Biochemist: The target is an HTH AraC/XylS-type domain-containing protein from Solirubrobacterales: MPAVRQATISQRTALYEDATEVVAREYASDLSLDEVARKIATSRRQLQRIYAEIGNTTFRDQLTQVRMERAAELLNQNGVTVREVANRVGYRQAAQFAKAFRVHHGMSPSEFRRR

The binder starts as this nanobody: QVQLQESGGGLVQAGGSLTLSCAVSGLIFSVYSFGWFRQAPGKEREFVAAITKFTGFTYYTDSVKGRFTISRDNAKNTVFLQMNSLKPEDTAVYYCAATKVGRSVSISPPSAYDYWGQGTQVTVSS

Where do they meet?

Structural biologist: Mostly along target helices. With each chain numbered sequentially, the binder's CDR1 meets target Y16, E17 and I54, CDR2 lies along Q62 to E73, and CDR3 reaches H104 and H105. All structures and binding changes here come from computation rather than measurement.

Biochemist: What does the mutant with G102H and S104K do?

Structural biologist: It is expected to be a weaker binder, so the start remains the running best. In CDR3, the histidine reaches target D61 and hydrogen-bonds to Q65, but the lysine loses serine's bond to target H105. Some CDR1 packing also goes, and the losses apparently outweigh the gains.

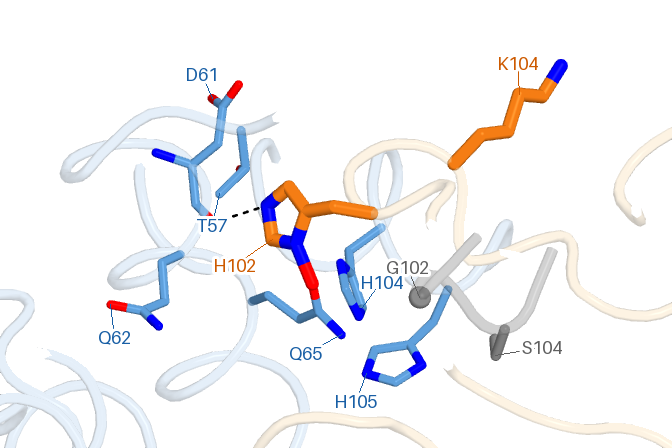
G102H and S104K near target D61, Q65 and H105, with old side chains gray, new ones orange and target residues blue. These views use one predicted model apiece and draw its polar contacts as dashes; the text follows the consensus of the predictions, so the two can differ.

Biochemist: And F54L with F57E, in CDR2?

Structural biologist: That is computed to be very unfavorable. Binder F54 rests against target Q62 and Q65, and binder F57 against E69, A72 and E73; the mutant cannot be placed reliably. A glutamate beside two target glutamates may be repelled.

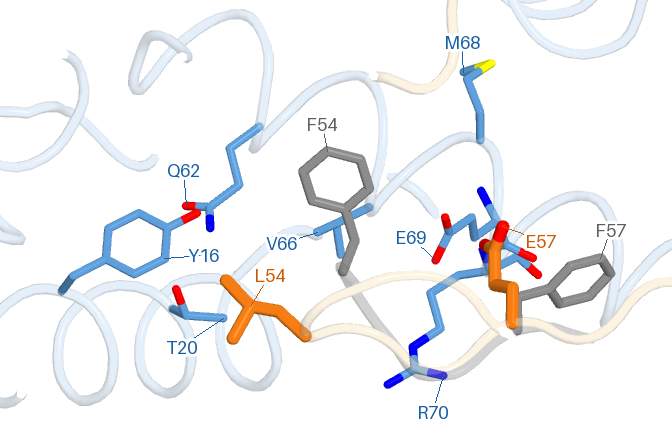
F54L and F57E laid onto the earlier pose, near target Q62, V66 and E69.

Biochemist: What about I28T, K53R and V105A?

Structural biologist: This mutant is expected to be a stronger binder and becomes the running best. In CDR2, arginine hydrogen-bonds to the backbone of target G55, which lysine only grazes. In CDR3, alanine keeps contact with target H105 and adds a backbone bond to H104, perhaps because a smaller residue sits closer. Binder Y59 also settles against target H105, while position 28 still just brushes target T13. No single swap can take the credit.

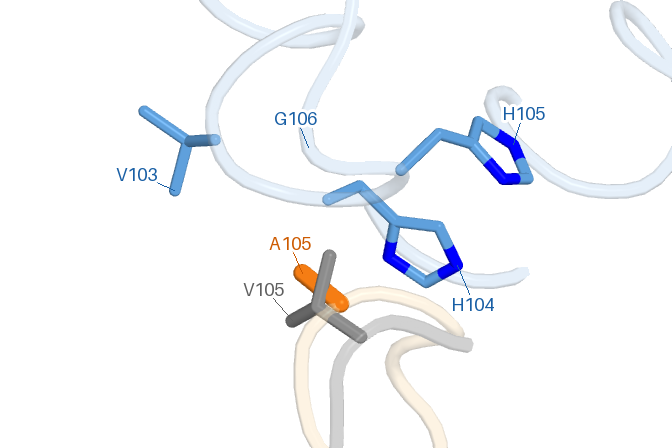
V105A beside target H104 and H105.

Biochemist: K100Q and R103L, in CDR3?

Structural biologist: The pair is computed to be favorable and carries forward. Glutamine keeps lysine's contact with target N56 and adds a hydrogen bond to the I54 backbone. Binder position 103 trades packing against target H104 for a bond through its own backbone, and binder S104 gains packing there. The added hydrogen bonds plausibly steady the loop.

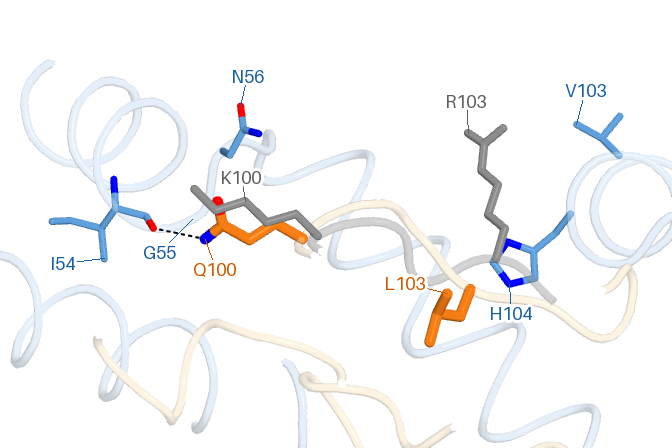
K100Q and R103L with target I54, N56 and H104.

Biochemist: How do S30P, F54L and Y59E fare?

Structural biologist: A much weaker binder is expected, with no trustworthy placement. Proline cannot supply serine's hydrogen bond to target E17, and the other swaps remove rings lying against target Q62, Q65, V66 and H105. Any of these could matter.

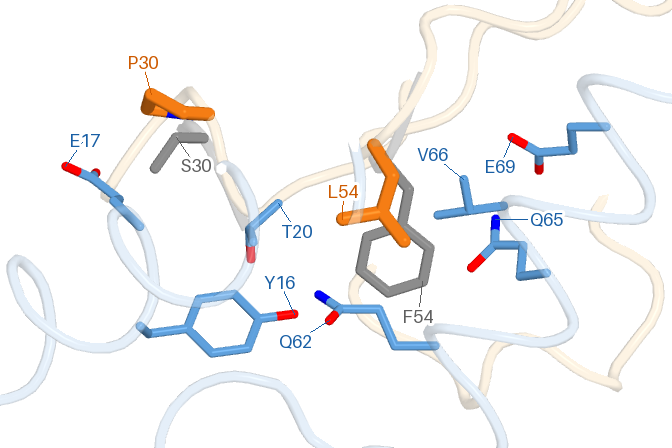
F54L and S30P near target E17, Q62 and V66.

Biochemist: F57M with Y59Q?

Structural biologist: Together they are computed to be strongly unfavorable. Methionine keeps target E69 but loses A72 and E73, and glutamine gives up tyrosine's contact with target H105. The broad rings seem to cover this surface better than flexible chains.

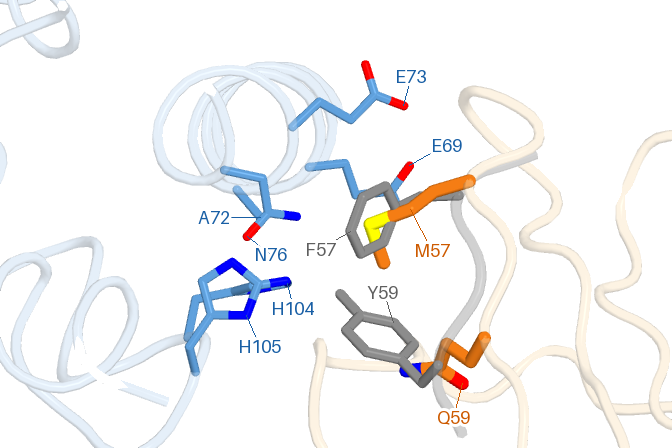
F57M and Y59Q near target E69, A72, E73 and H105.

Biochemist: What happens with S30H and T52N?

Structural biologist: The mutant is expected to be a far weaker binder. The original hydroxyls hydrogen-bond to target E17 and E69, respectively. Larger polar groups may not fit, though the mutant's position is too uncertain to tell.

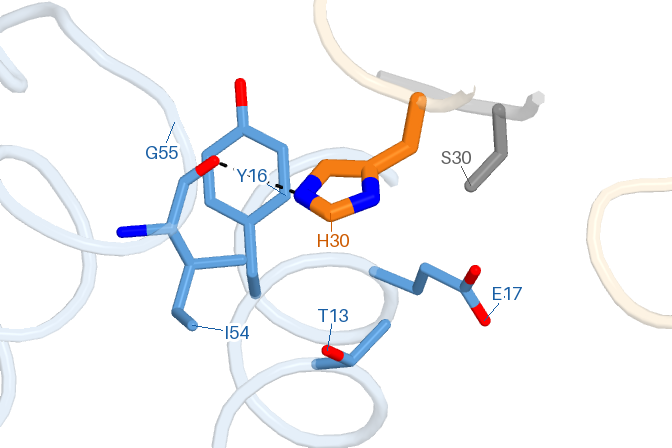
S30H near target Y16 and E17.

Biochemist: And Q100N with S106L, in CDR3?

Structural biologist: These swaps are computed to be very unfavorable. Asparagine, one carbon shorter, bonds to target N56 instead of the I54 backbone. Leucine loses serine's side-chain and backbone bonds to target H105. Both ends of the loop may therefore loosen.

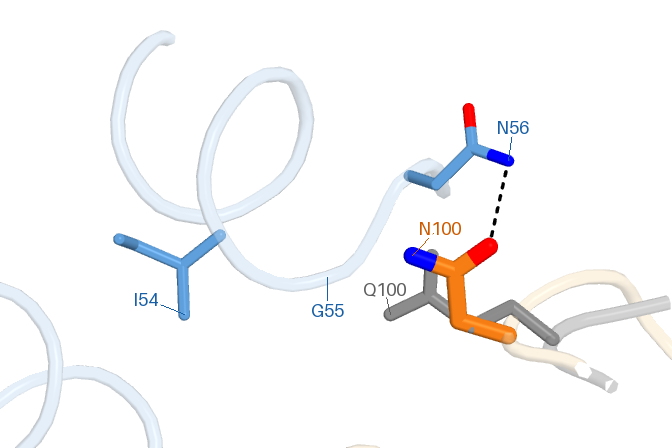
Q100N beside target I54, G55 and N56.

Biochemist: Y59L and S104F?

Structural biologist: This is expected to be a much weaker binder. Leucine has no lasting contact where tyrosine meets target H105. Phenylalanine still touches target H104 and H105 and bonds backbone to backbone with H104, so losing the tyrosine may be the greater cost.

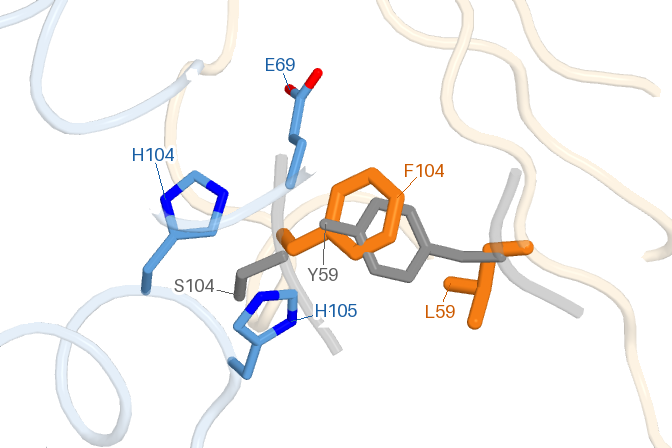
S104F and Y59L near target H104 and H105.

Biochemist: What about V101I, G102P and S106L?

Structural biologist: They are computed to be roughly neutral, so the running best stands. Binder position 101 stays off the target, proline rests against target Q65, and leucine replaces serine's hydrogen bonds with packing against target H105 and G106. Tolerance of S106L here points toward Q100N in the earlier loss, unless these companions compensate.

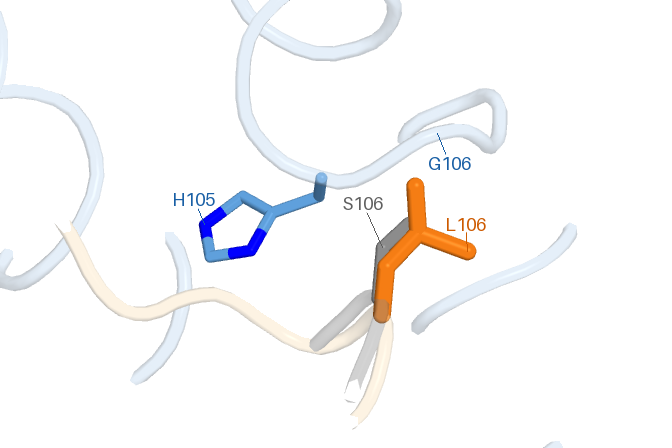
S106L beside target H105 and G106.

Biochemist: T52V, F54L and T55S, all in CDR2?

Structural biologist: The trio is computed to be highly unfavorable, and no dependable pose emerges. Both threonines hydrogen-bond to target E69, which valine's side chain cannot do. Serine and leucine may also reduce packing around target V66.

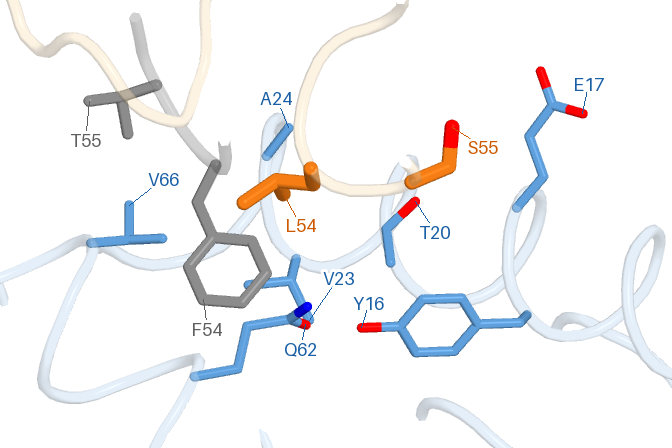
F54L and T55S near target Y16, Q62 and V66.

Biochemist: How about T28V, T55V and Y59V?

Structural biologist: A weaker binder is expected. Binder V55 preserves packing against target V66, E69 and R70 but loses the hydrogen bonds to E69, suggesting that threonine offers more than shape. However, binder V59 also loses target H105, so the cause may be shared. Position 28 still only skims target T13.

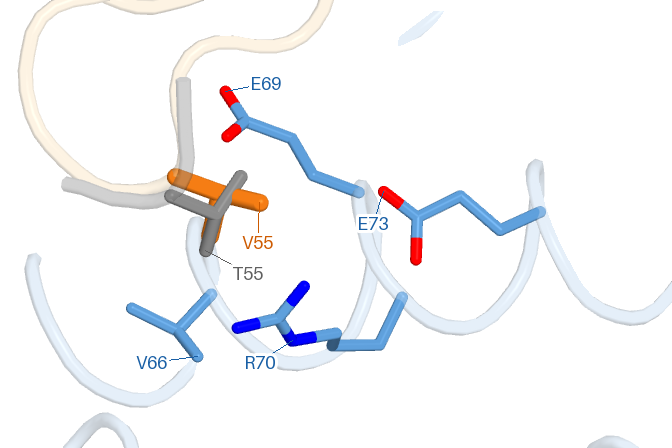
T55V among target V66, E69 and R70.

Biochemist: V31A with A105G?

Structural biologist: Binding is expected to be about the same, and the running best stays. In CDR1, alanine keeps target Y16 and adds I54. In CDR3, glycine gives up packing against target H105 and F112 and a backbone bond to H105. Gain and loss may cancel.

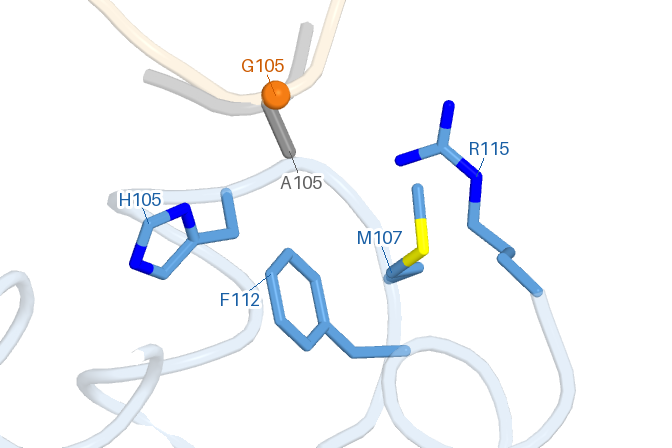
A105G near target H105 and F112.

Biochemist: S30L and F57L?

Structural biologist: That pair is computed to be strongly unfavorable. Binder L30 touches target Y16 and E17 but cannot replace serine's hydrogen bond, while binder L57 misses target A72. Binder R53 also loses its bond to target G55. The added nonpolar contact apparently cannot compensate.

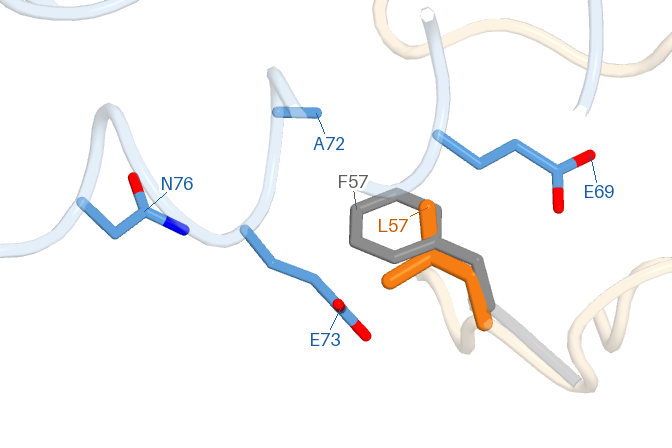
F57L beside target E69, A72 and E73.

Biochemist: And F54I with F57N?

Structural biologist: The mutant is expected to be a far weaker binder and has no reliable placement. Both rings covering the target helix from Q62 to E73 are gone, and smaller side chains probably cannot span it.

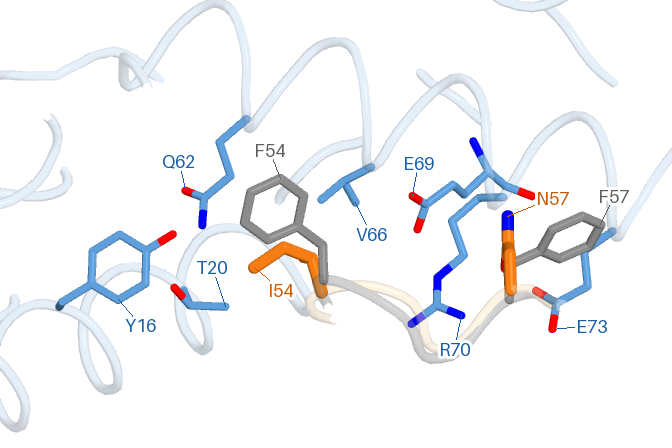
F54I and F57N laid onto the earlier pose, near target Q62, V66, E69 and E73.

Biochemist: What about V31A with S104G?

Structural biologist: This is computed to be favorable and becomes the running best. Alanine again adds target I54 to its Y16 contact, and binder T28 now meets I54 too. Glycine loses serine's bond to target H104 and most of its packing, so contacts show no benefit from that swap. Closer CDR1 packing or a freer CDR3 backbone might help, but neither swap is isolated.

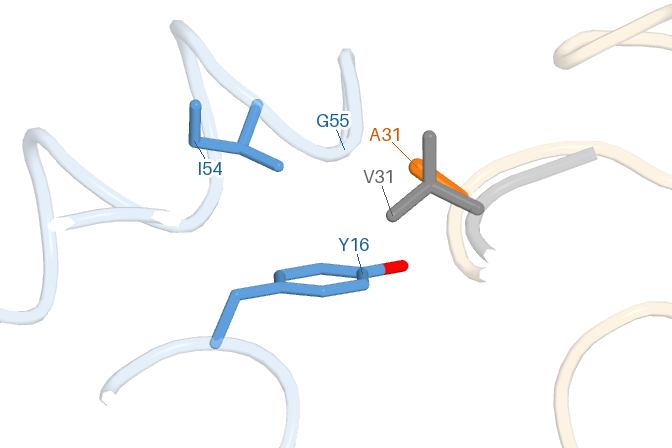
V31A beside target Y16, I54 and G55.

Biochemist: Which design comes out best overall?

Structural biologist: The one carrying I28T, V31A, K53R, K100Q, R103L, S104G and V105A. Its interface is confidently predicted, and it is expected to be a much stronger binder than the start: QVQLQESGGGLVQAGGSLTLSCAVSGLTFSAYSFGWFRQAPGKEREFVAAITRFTGFTYYTDSVKGRFTISRDNAKNTVFLQMNSLKPEDTAVYYCAATQVGLGASISPPSAYDYWGQGTQVTVSS

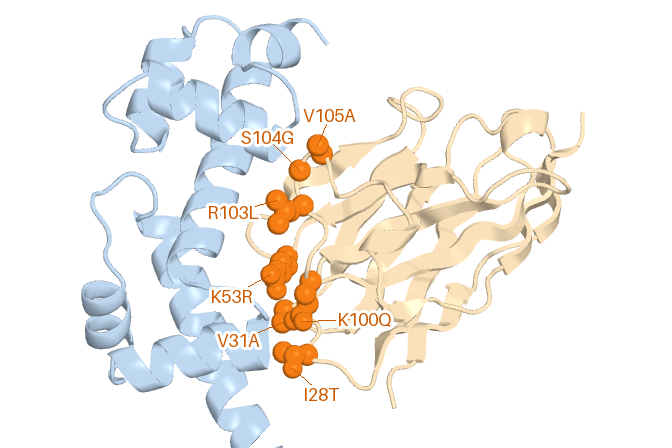
The final complex, with target pale blue, binder pale orange and changed side chains as orange spheres.

Biochemist: So what does this target want?

Structural biologist: The predictions favor aromatic rings at binder positions 54, 57 and 59, covering the target's Q62 to E73 helix and H105. They favor small hydroxyl residues facing glutamates: binder S30 for target E17, and binder T52 and T55 for target E69. Binder R53 and Q100 supply donors long enough to reach the target backbone at G55 and I54, and small residues suit binder positions 31, 104 and 105. Since the swaps come in groups, each preference is an inference, but the predictions argue against replacing those rings with aliphatic or polar chains, removing those hydroxyls, or shortening binder Q100.